A nanobody against the ribosomal silencing factor RsfS

The binder covers a surface of RsfS, a ribosomal silencing factor from Bacillota, where a β-sheet meets a short helical stretch and the neighboring loops. Aromatic and aliphatic side chains make up much of this patch, with charged residues among them. Nothing here is measured in an experiment: all structures and outcomes are computational predictions.

Target sequence: MLTPREIADTAVKTLDAKQAKDIKLLHTTDLTVLADYFIICTATSSTHVKTLTDEVDKALSELGEPPLRREGYRGGGWILLDFGCVIVHIFQQDMREFYNLEHLWSDAEEISLSALPGPTA

Starting nanobody: QVKLEESGGGLVQAGRSLRLSCAASEHNGNIAEMGWFRQAPGKERESVAVIEGFYGSTSYADSVKGRFTISRDNAKKTLYLQMNSLKPEDTAVYYCAAESPLIRGFDSWGQGTQVTVSS

A model of the two together, with the target as the first chain:
């Protein structure tokens, strides 16, 4: 059983390996009971959104941590993967800008991607 | 935080129409979907109609397709439900709700407005 941080690290590593752009890892344990980590990234097309989703799902499922749910958005520009303690958002750029999730955390963002050891996006 | 307030409910004869409004206050454009839900006495709350924030795509419960229309005025920050050809089965408390994009769940709700359809 992976810790919340290990789940988040695996997701970020997978996204980076599959060419996700502008990956942001937010540590939210002290801000909300909804999750310990939120991950936000950009895909270059609706097909890329799907590929990133499938690869993260596959990587964590193979480690015994399949997502609790996947929530797609009509039109394919956004998918959410819910691992309970970690929420992964995979957007096309225009949809990421529209929803602006980073703004919601701008006053209380705890952890940036630079806090992760190893390769960064 | 989104605050939601419904209006437009009332008593109406079957076959007639009613339009519900939902004013949404003080939000920063971070709502994934908005929708109308209803709860009849002794029944569970059910989805009636939902509209997506980005594309404006709509979806409806089968029981209301062709009769109800959801719409949104972004300038007024108001959600509408046009209810045509009303039936006694449509009698319920109608709720406006907003879906948080953070976890994709409806977490903001109005207080509800009663719609009663007499036969």
């Amino acid at each position: 059983m992976l810790t919340p941080r290990e789940i988040a690290d695996t997701a970020v590593k997978t996204l980076d390996a599959k060419q996700a752009k502008d990956i942001k890892l937010l540590h939210t344990t002290d801000l909300t009971v909804l999750a310990d980590y939120f991950i936000i990234c950009t895909a270059t097309s609706s097909t890329h959104v799907k590929t990133l989703t499938d690869e993260v799902d596959k990587a964590l499922s193979e480690l015994g941590e399949p997502p609790l749910r996947r929530e797609g958005y009509r039109g394919g520009g956004w998918i959410l993967l819910d691992f309970g303690c970690v929420i992964v958002h995979i957007f096309q750029q225009d949809m990421r800008e529209f929803y602006n999730l980073e703004h919601l955390w701008s006053d209380a963002e705890e952890i940036s991607l630079s806090a992760l050891p190893g390769p960064t996006a | 935080q989104v605050k939601l307030e419904e209006s437009g409910g009332g008593l109406v004869q079957a076959g007639r129409s009613l339009r519900l409004s939902c004013a949404a206050s003080e939000h920063n454009g971070n709502i994934a979907e908005m929708g109308w839900f209803r709860q009849a006495p002794g029944k569970e709350r059910e989805s009636v109609a939902v509209i997506e924030g980005f594309y404006g795509s709509t979806s409806y419960a089968d029981s209301v397709k062709g009769r109800f229309t959801i719409s949104r005025d972004n300038a007024k920050k108001t959600l509408y439900l046009q209810m045509n050809s009303l039936k006694p089965e449509d009698t319920a408390v109608y709720y406006c709700a907003a879906e948080s994009p953070l976890i994709r769940g409806f977490d903001s709700w109005g207080q509800g407005t009663q719609v009663t359809v007499s036969s």

Both chains are numbered sequentially, without an antibody numbering scheme. At the outset, the nanobody's CDR2 lies against target Y73, R74 and the helical residues D94, M95, F98 and Y99, with CDR1 alongside. CDR3 crosses the sheet near target E71, W78, L80 and H89 and reaches target L104 and W105. Every substitution is in the binder, and each variant is made from and compared with the parent sequence, meaning the best design up to that point.

1. S59M+L102P+I103Y ranks far worse than the starting design. In the parent's CDR3, L102 rests against target L104 and W105, I103 rests against target L34, and their backbones hydrogen-bond to target H89 and R69, respectively. S59 in CDR2 only grazes target R74. The variant has no reliable placement on the target, so its contacts cannot be read. Proline lacks an amide hydrogen and restricts the backbone, which makes L102P a reasonable suspect, though not an isolated one.

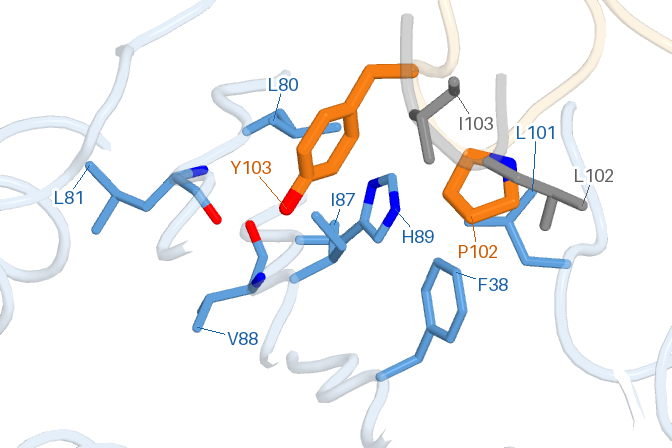
L102P and I103Y laid onto the earlier design's pose near target F38, L80, I87 and H89, with old side chains in gray, new ones in orange and target residues in blue. In every panel, a dashed line is a polar contact in that particular model; the text counts only contacts that most of the models share.

2. E52V+F54L+L102D scores far below the parent sequence. In CDR2, E52 forms a salt bridge with target R74, and F54 nestles among target Y73, D94, M95, F98 and Y99. The variant removes that charge, trades the ring for a smaller side chain, and puts a carboxylate in place of a CDR3 leucine that has hydrophobic neighbors. Any of these could be costly, and the modelled complex is too uncertain to say which.

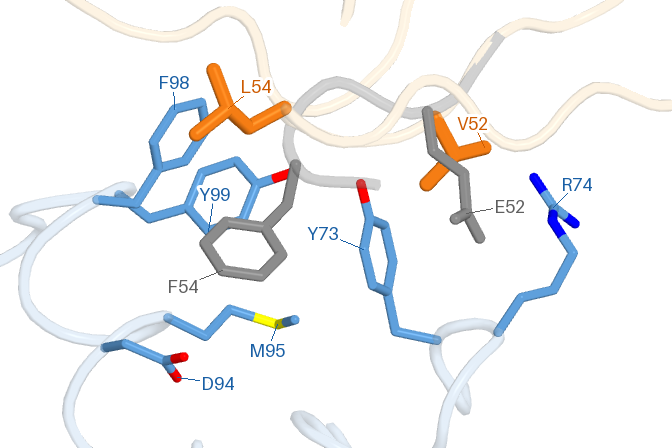
F54L and E52V laid onto the earlier design's pose, with target Y73, R74, M95, F98 and Y99.

3. For F54I+P101L, the predicted effect is strongly negative. The parent's P101, in CDR3, lies against target W78, Y99 and L101. Both replacements are hydrophobic, yet no convincing binding mode emerges. Shape may therefore matter here: isoleucine cannot reproduce the flat face of F54, and leucine does not constrain a loop as proline does.

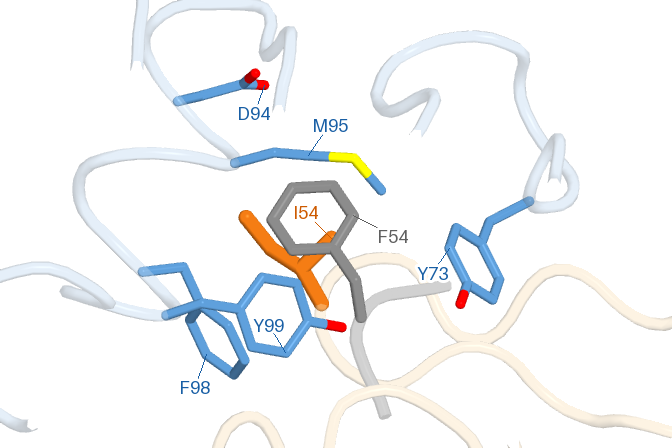
F54I with target Y73, D94, M95, F98 and Y99.

4. G105R ranks better and becomes the parent sequence. The CDR3 glycine has no persistent contact, whereas the arginine lies along target R69 and forms a salt bridge with target D82. Two positive charges come close, but arginines can stack, and the nearby carboxylate probably offsets the repulsion. Elsewhere, binder S57 meets target R74 and binder R104 gains a hydrogen bond to the backbone of target G72, while binder E99 approaches the similarly charged target E71. The gain belongs to this substitution, though perhaps not to any single contact.

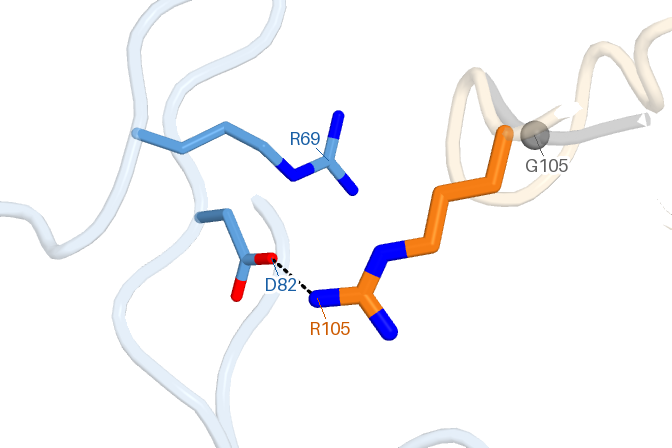
G105R with target R69 and D82.

5. N28K+N30I+G53P scores above its parent and is carried forward. In CDR1, I30 keeps the asparagine's packing against target F98 and Y99 while giving up a hydrogen bond to the F98 backbone, and K28 merely brushes target L104. In CDR2, P53 exchanges the glycine's backbone hydrogen bond to target Y73 for contact with those same F98 and Y99 rings. Binder E52 now hydrogen-bonds to target Y73, while binder I31 and A32 lose backbone bonds to the target. Nonpolar cover for the aromatic pair plausibly outweighs these losses, but the credit cannot be divided among the substitutions.

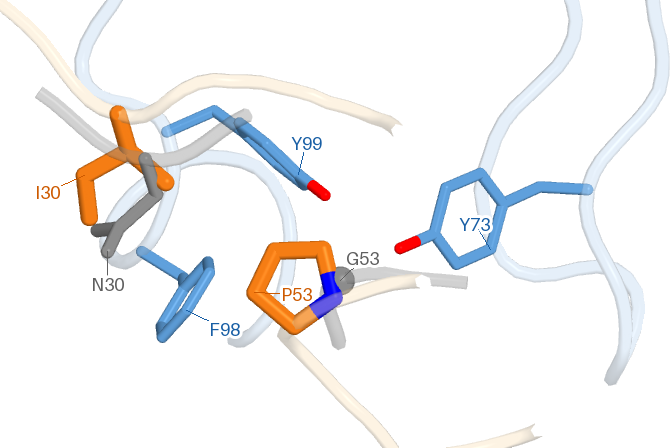
G53P and N30I with target Y73, F98 and Y99.

6. E52Y+T58D+L102H is computed to be highly unfavorable. In the parent, E52 hydrogen-bonds to target Y73, T58 in CDR2 hardly reaches target R74, and L102 sits among target F38, L101, L104 and W105. Histidine is a polar occupant for so hydrophobic a site, and tyrosine at 52 adds bulk while removing a charge. These remain guesses, since the model cannot settle on an orientation for the variant.

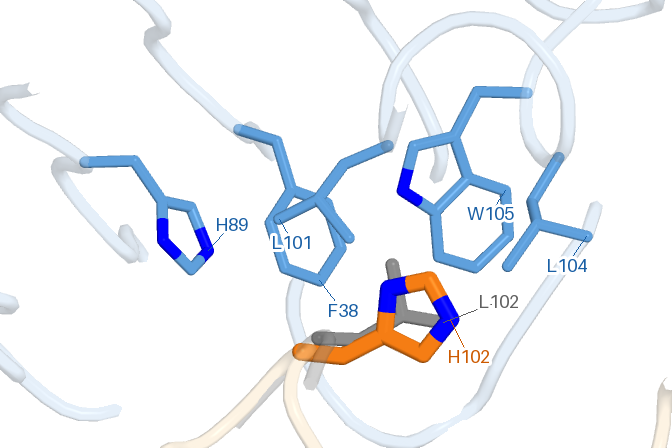
L102H with target F38, H89, L101, L104 and W105.

7. With F54M+Y55E+R105W, predicted affinity is much lower. M54 still touches target D94, M95 and F98 but no longer reaches target Y73. Next to it in CDR2, E55 gives up the tyrosine's packing on target Y73 and M95 for a hydrogen bond to the backbone of target G75. W105 stays against target R69 but cannot pair with target D82. Both CDR2 rings have thus left the Y73 side chain, a likely cost that comes on top of the lost salt bridge.

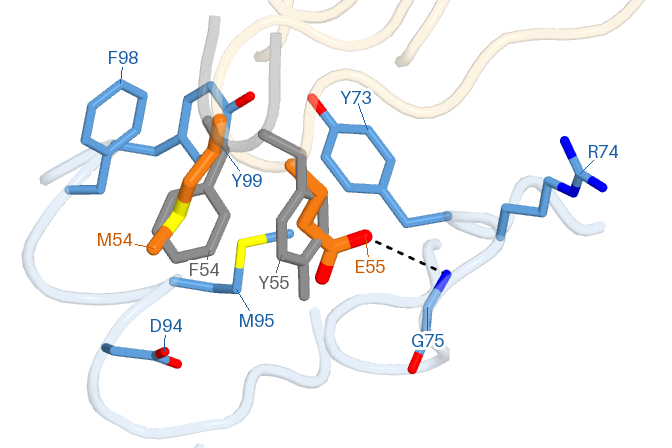
F54M and Y55E with target Y73, G75, D94, M95 and F98.

8. Y55R ranks far worse than the parent sequence. The arginine finds a salt bridge with target D94, but the tyrosine's contacts with target Y73 and M95 disappear, and binder P53 slips off target Y99. An exposed ion pair often yields little, because both partners are already well hydrated. With either charge tried at 55, the inference is that a new polar contact does not replace the packing of the ring.

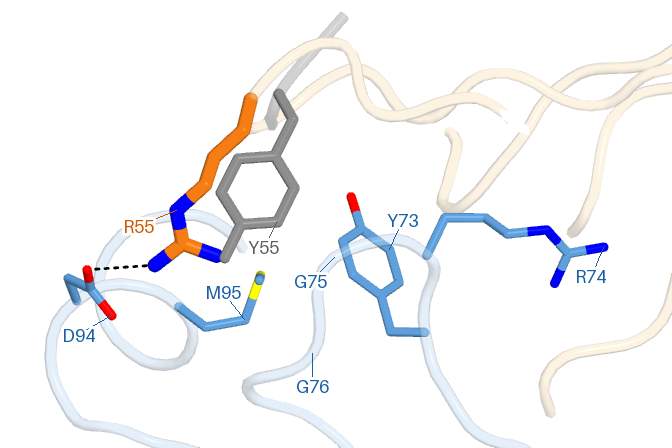
Y55R with target Y73, R74, D94 and M95.

9. The predicted effect of R104F+R105D is large and negative. The parent's R104, in CDR3, lies across target E71, W78 and L80 and hydrogen-bonds to the backbone of target G72, while its own backbone bonds to target R69. F104 loses those bonds and extends its packing to target G72 and Y73. D105 makes no lasting contact, although it might have been expected to pair with target R69. Losing the arginine at 105 may be the main cost, but the ring at 104 could also fit poorly.

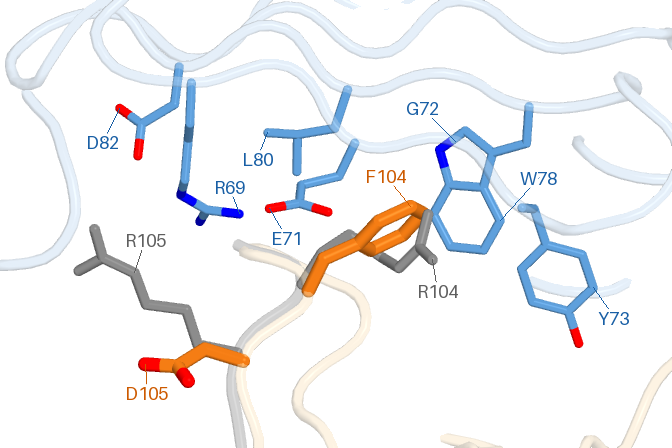
R104F and R105D with target R69, E71, W78, L80 and D82.

10. T58S+R104L is computed to be favorable and becomes the new parent sequence. Binder L104 retains the packing on target E71, W78 and L80 without the arginine's hydrogen bonds, and binder L102 gains contact with target L34. Serine at 58, like threonine, only skims target R74. The leucine is the likelier source of the gain, since it covers a largely nonpolar patch without the cost of desolvating a charge, though it is not tested alone.

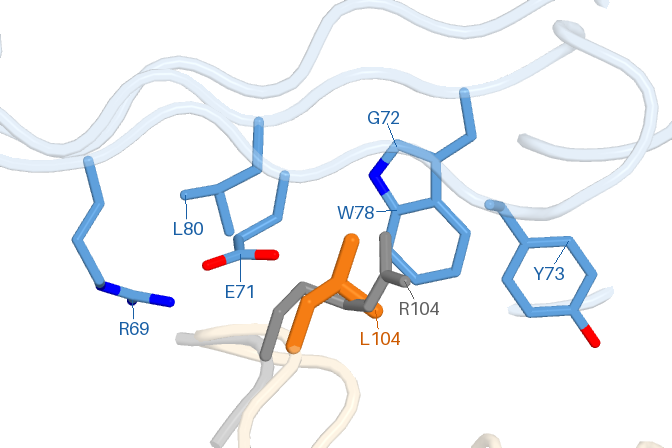
R104L with target R69, E71, W78 and L80.

11. F54R scores far below the parent. The arginine remains against target D94, M95 and F98, and even adds a salt bridge to D94 and a hydrogen bond to its backbone. However, it loses target Y73, as does binder Y55, and binder P53 leaves target F98. The phenyl ring appears to hold a cluster of aromatic contacts together, and pairing with the aspartate again fails to compensate.

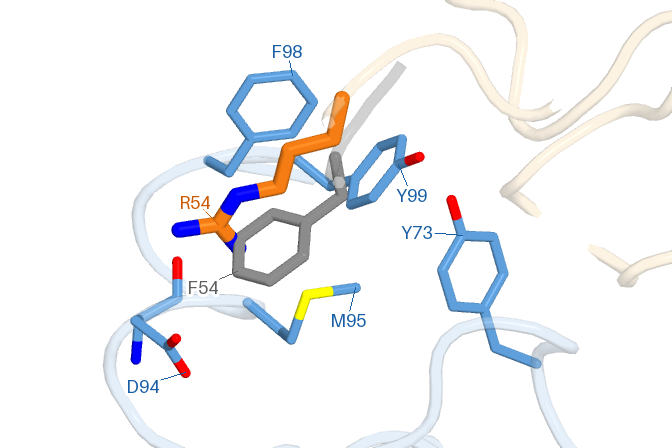
F54R with target Y73, D94, M95 and F98.

12. I30N+P53G+S100D ranks much worse. The two reversions restore hydrogen bonds, from N30 to the backbone of target F98 and from the G53 backbone to target Y73. The proline's contact with target F98 goes, along with hydrogen bonds from binder E52 and S57. In CDR3, D100 just reaches target L34, where the serine had no stable contact. The result agrees with variant 5 in favoring nonpolar residues at 30 and 53, although the added charge may contribute.

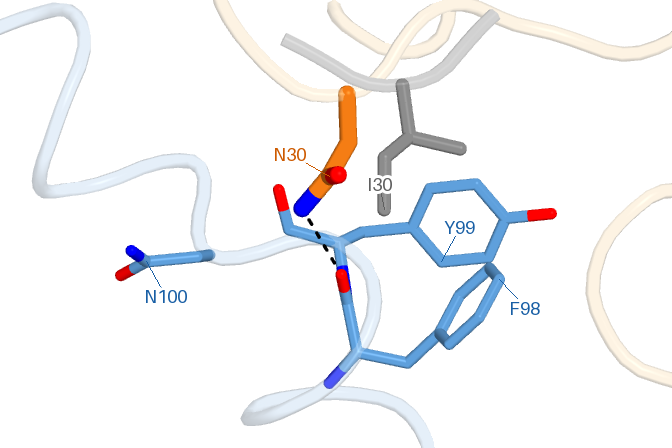
I30N with target F98, Y99 and N100.

13. S57Q leaves predicted affinity essentially unchanged, and the parent sequence is kept. The CDR2 serine hydrogen-bonds to target R74, whereas the glutamine lies against that arginine and binder S59 supplies a hydrogen bond instead. This edge of the interface seems able to accommodate R74 in more than one way.

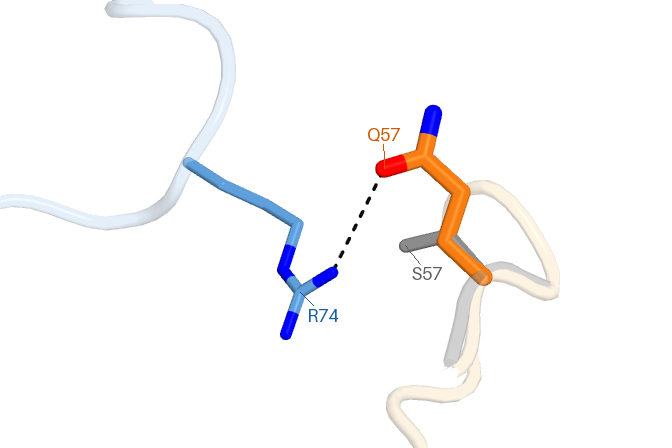
S57Q with target R74.

14. E52L has a strongly negative predicted effect. The glutamate touches target Y73 and R74 and hydrogen-bonds to the tyrosine, while leucine keeps only the R74 contact. Nearby, binder S57 loses its bond to target R74, I30 leaves target F98, and P101 leaves target Y99, despite new contacts from binder A32. The carboxylate probably helps position CDR2 on this polar, positively charged loop, which would also fit the poor results of the variants carrying valine or tyrosine here.

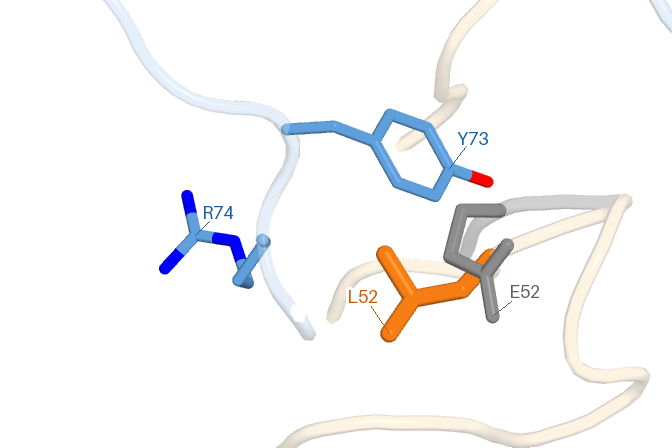
E52L with target Y73 and R74.

15. P101V+I103N ranks worse. V101 keeps the proline's contacts with target Y99 and L101 and adds target W78. N103 preserves the backbone hydrogen bond to target R69 but loses the isoleucine's packing on target L34. Binder I30 also shifts from target F98 and Y99 to target L104. The cost could come from uncovering L34, from a less constrained CDR3, or from both.

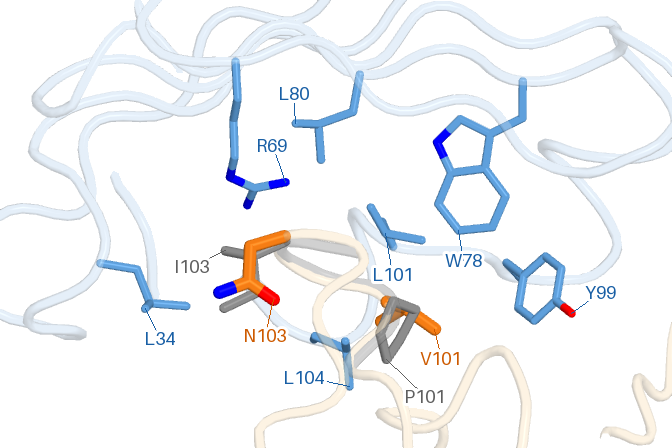
P101V and I103N with target L34, R69, W78, Y99 and L101.

16. Predicted affinity is far lower for I30N+L104P+R105G. Positions 30 and 105 return to their starting residues, removing the isoleucine on target F98 and Y99 and the arginine beside target R69. Proline replaces the leucine that covers target E71, W78 and L80, and may also distort CDR3. No dependable complex is obtained, so the contributions cannot be separated.

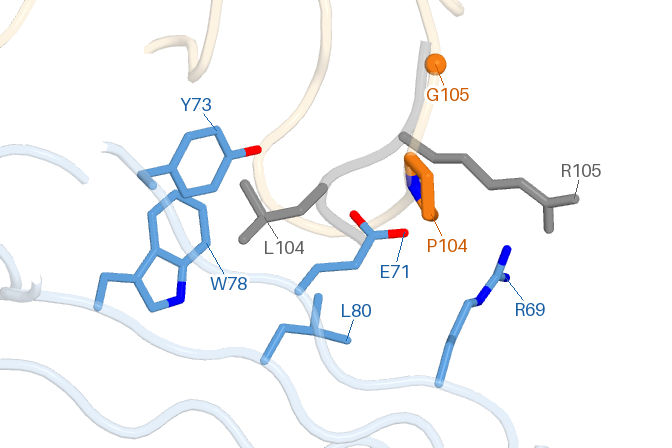
L104P and R105G with target R69, E71, W78 and L80.

17. G29V+I30T+I103P scores far below the parent sequence. In CDR1, valine replaces a glycine at the fringe of target L104, and threonine makes position 30 smaller and more polar beside target F98 and Y99. Proline at 103 could disrupt both the packing on target L34 and the backbone bond to target R69. The variant's position on the target is unresolved, leaving these explanations tentative.

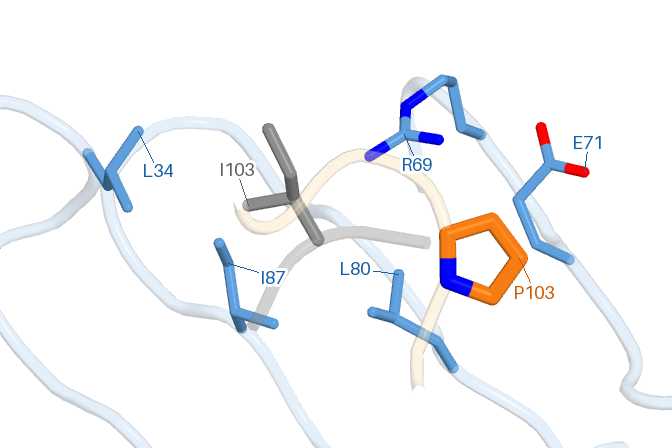
I103P laid onto the earlier design's pose, with target L34, R69, E71, L80 and I87.

18. S59I+L102W+L104W is computed to be strongly unfavorable. W102 retains the leucine's contacts, including the backbone bond to target H89, and adds target F38. W104 spreads beyond the leucine's patch to target G72, Y73 and I79, while I59 remains marginal to target R74. Binder E52 loses its packing on that arginine, but the contacts do not readily explain so large a drop. The tryptophans may simply be too bulky to fit without strain.

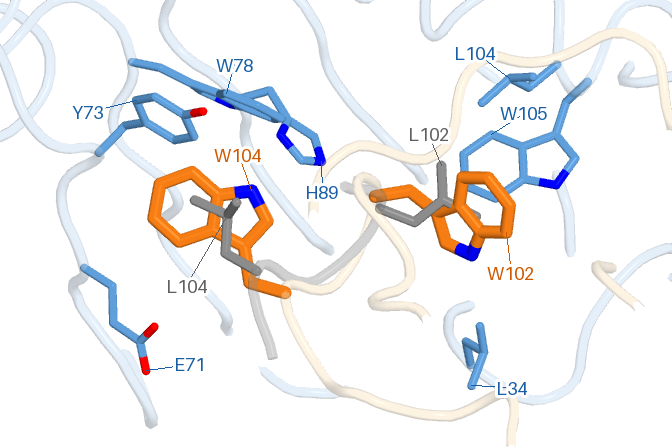
L102W and L104W with target L34, E71, Y73, W78, H89, L104 and W105.

The best design overall is variant 10, which carries N28K+N30I+G53P+T58S+R104L+G105R. It ranks far better than the starting nanobody, and its interface is predicted with confidence.

Final nanobody: QVKLEESGGGLVQAGRSLRLSCAASEHKGIIAEMGWFRQAPGKERESVAVIEPFYGSSSYADSVKGRFTISRDNAKKTLYLQMNSLKPEDTAVYYCAAESPLILRFDSWGQGTQVTVSS

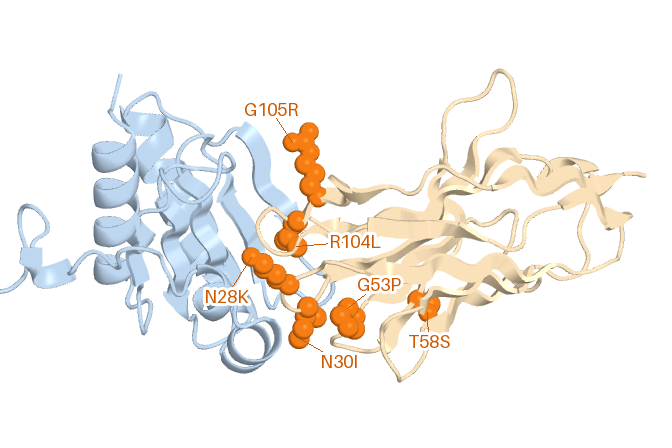
The whole final complex, with the target in pale blue, the binder in pale orange and the side chains that differ from the start as orange spheres.

For this surface of RsfS, the predictions favor a CDR2 with F54 and Y55 packed around target Y73 and M95, and E52 hydrogen-bonded to Y73 beside target R74. Single substitutions support each of these choices, while binder position 57 accepts serine or glutamine. Nonpolar residues at binder 30 and 53 appear to suit the target's F98 and Y99 region.

In CDR3, the predictions favor P101 against target Y99 and L101, followed by medium-sized aliphatic residues: L102 on target L34, L104 and W105, I103 on target L34, and L104 on target W78 and L80. The backbone should remain free to bond to target H89 and R69. This advice rests on combined substitutions and is less certain. Arginine is preferred to glycine at binder 105, beside target R69, although its salt bridge to target D82 does not persist in the final model.

The changes to avoid, on these predictions, are trading the CDR2 rings for charges, making position 52 hydrophobic, and probably placing prolines, polar side chains or bulky aromatics at binder 102 to 104. An added salt bridge or a broader contact does not reliably raise predicted affinity here, particularly when it disturbs the packing around target Y73 and F98.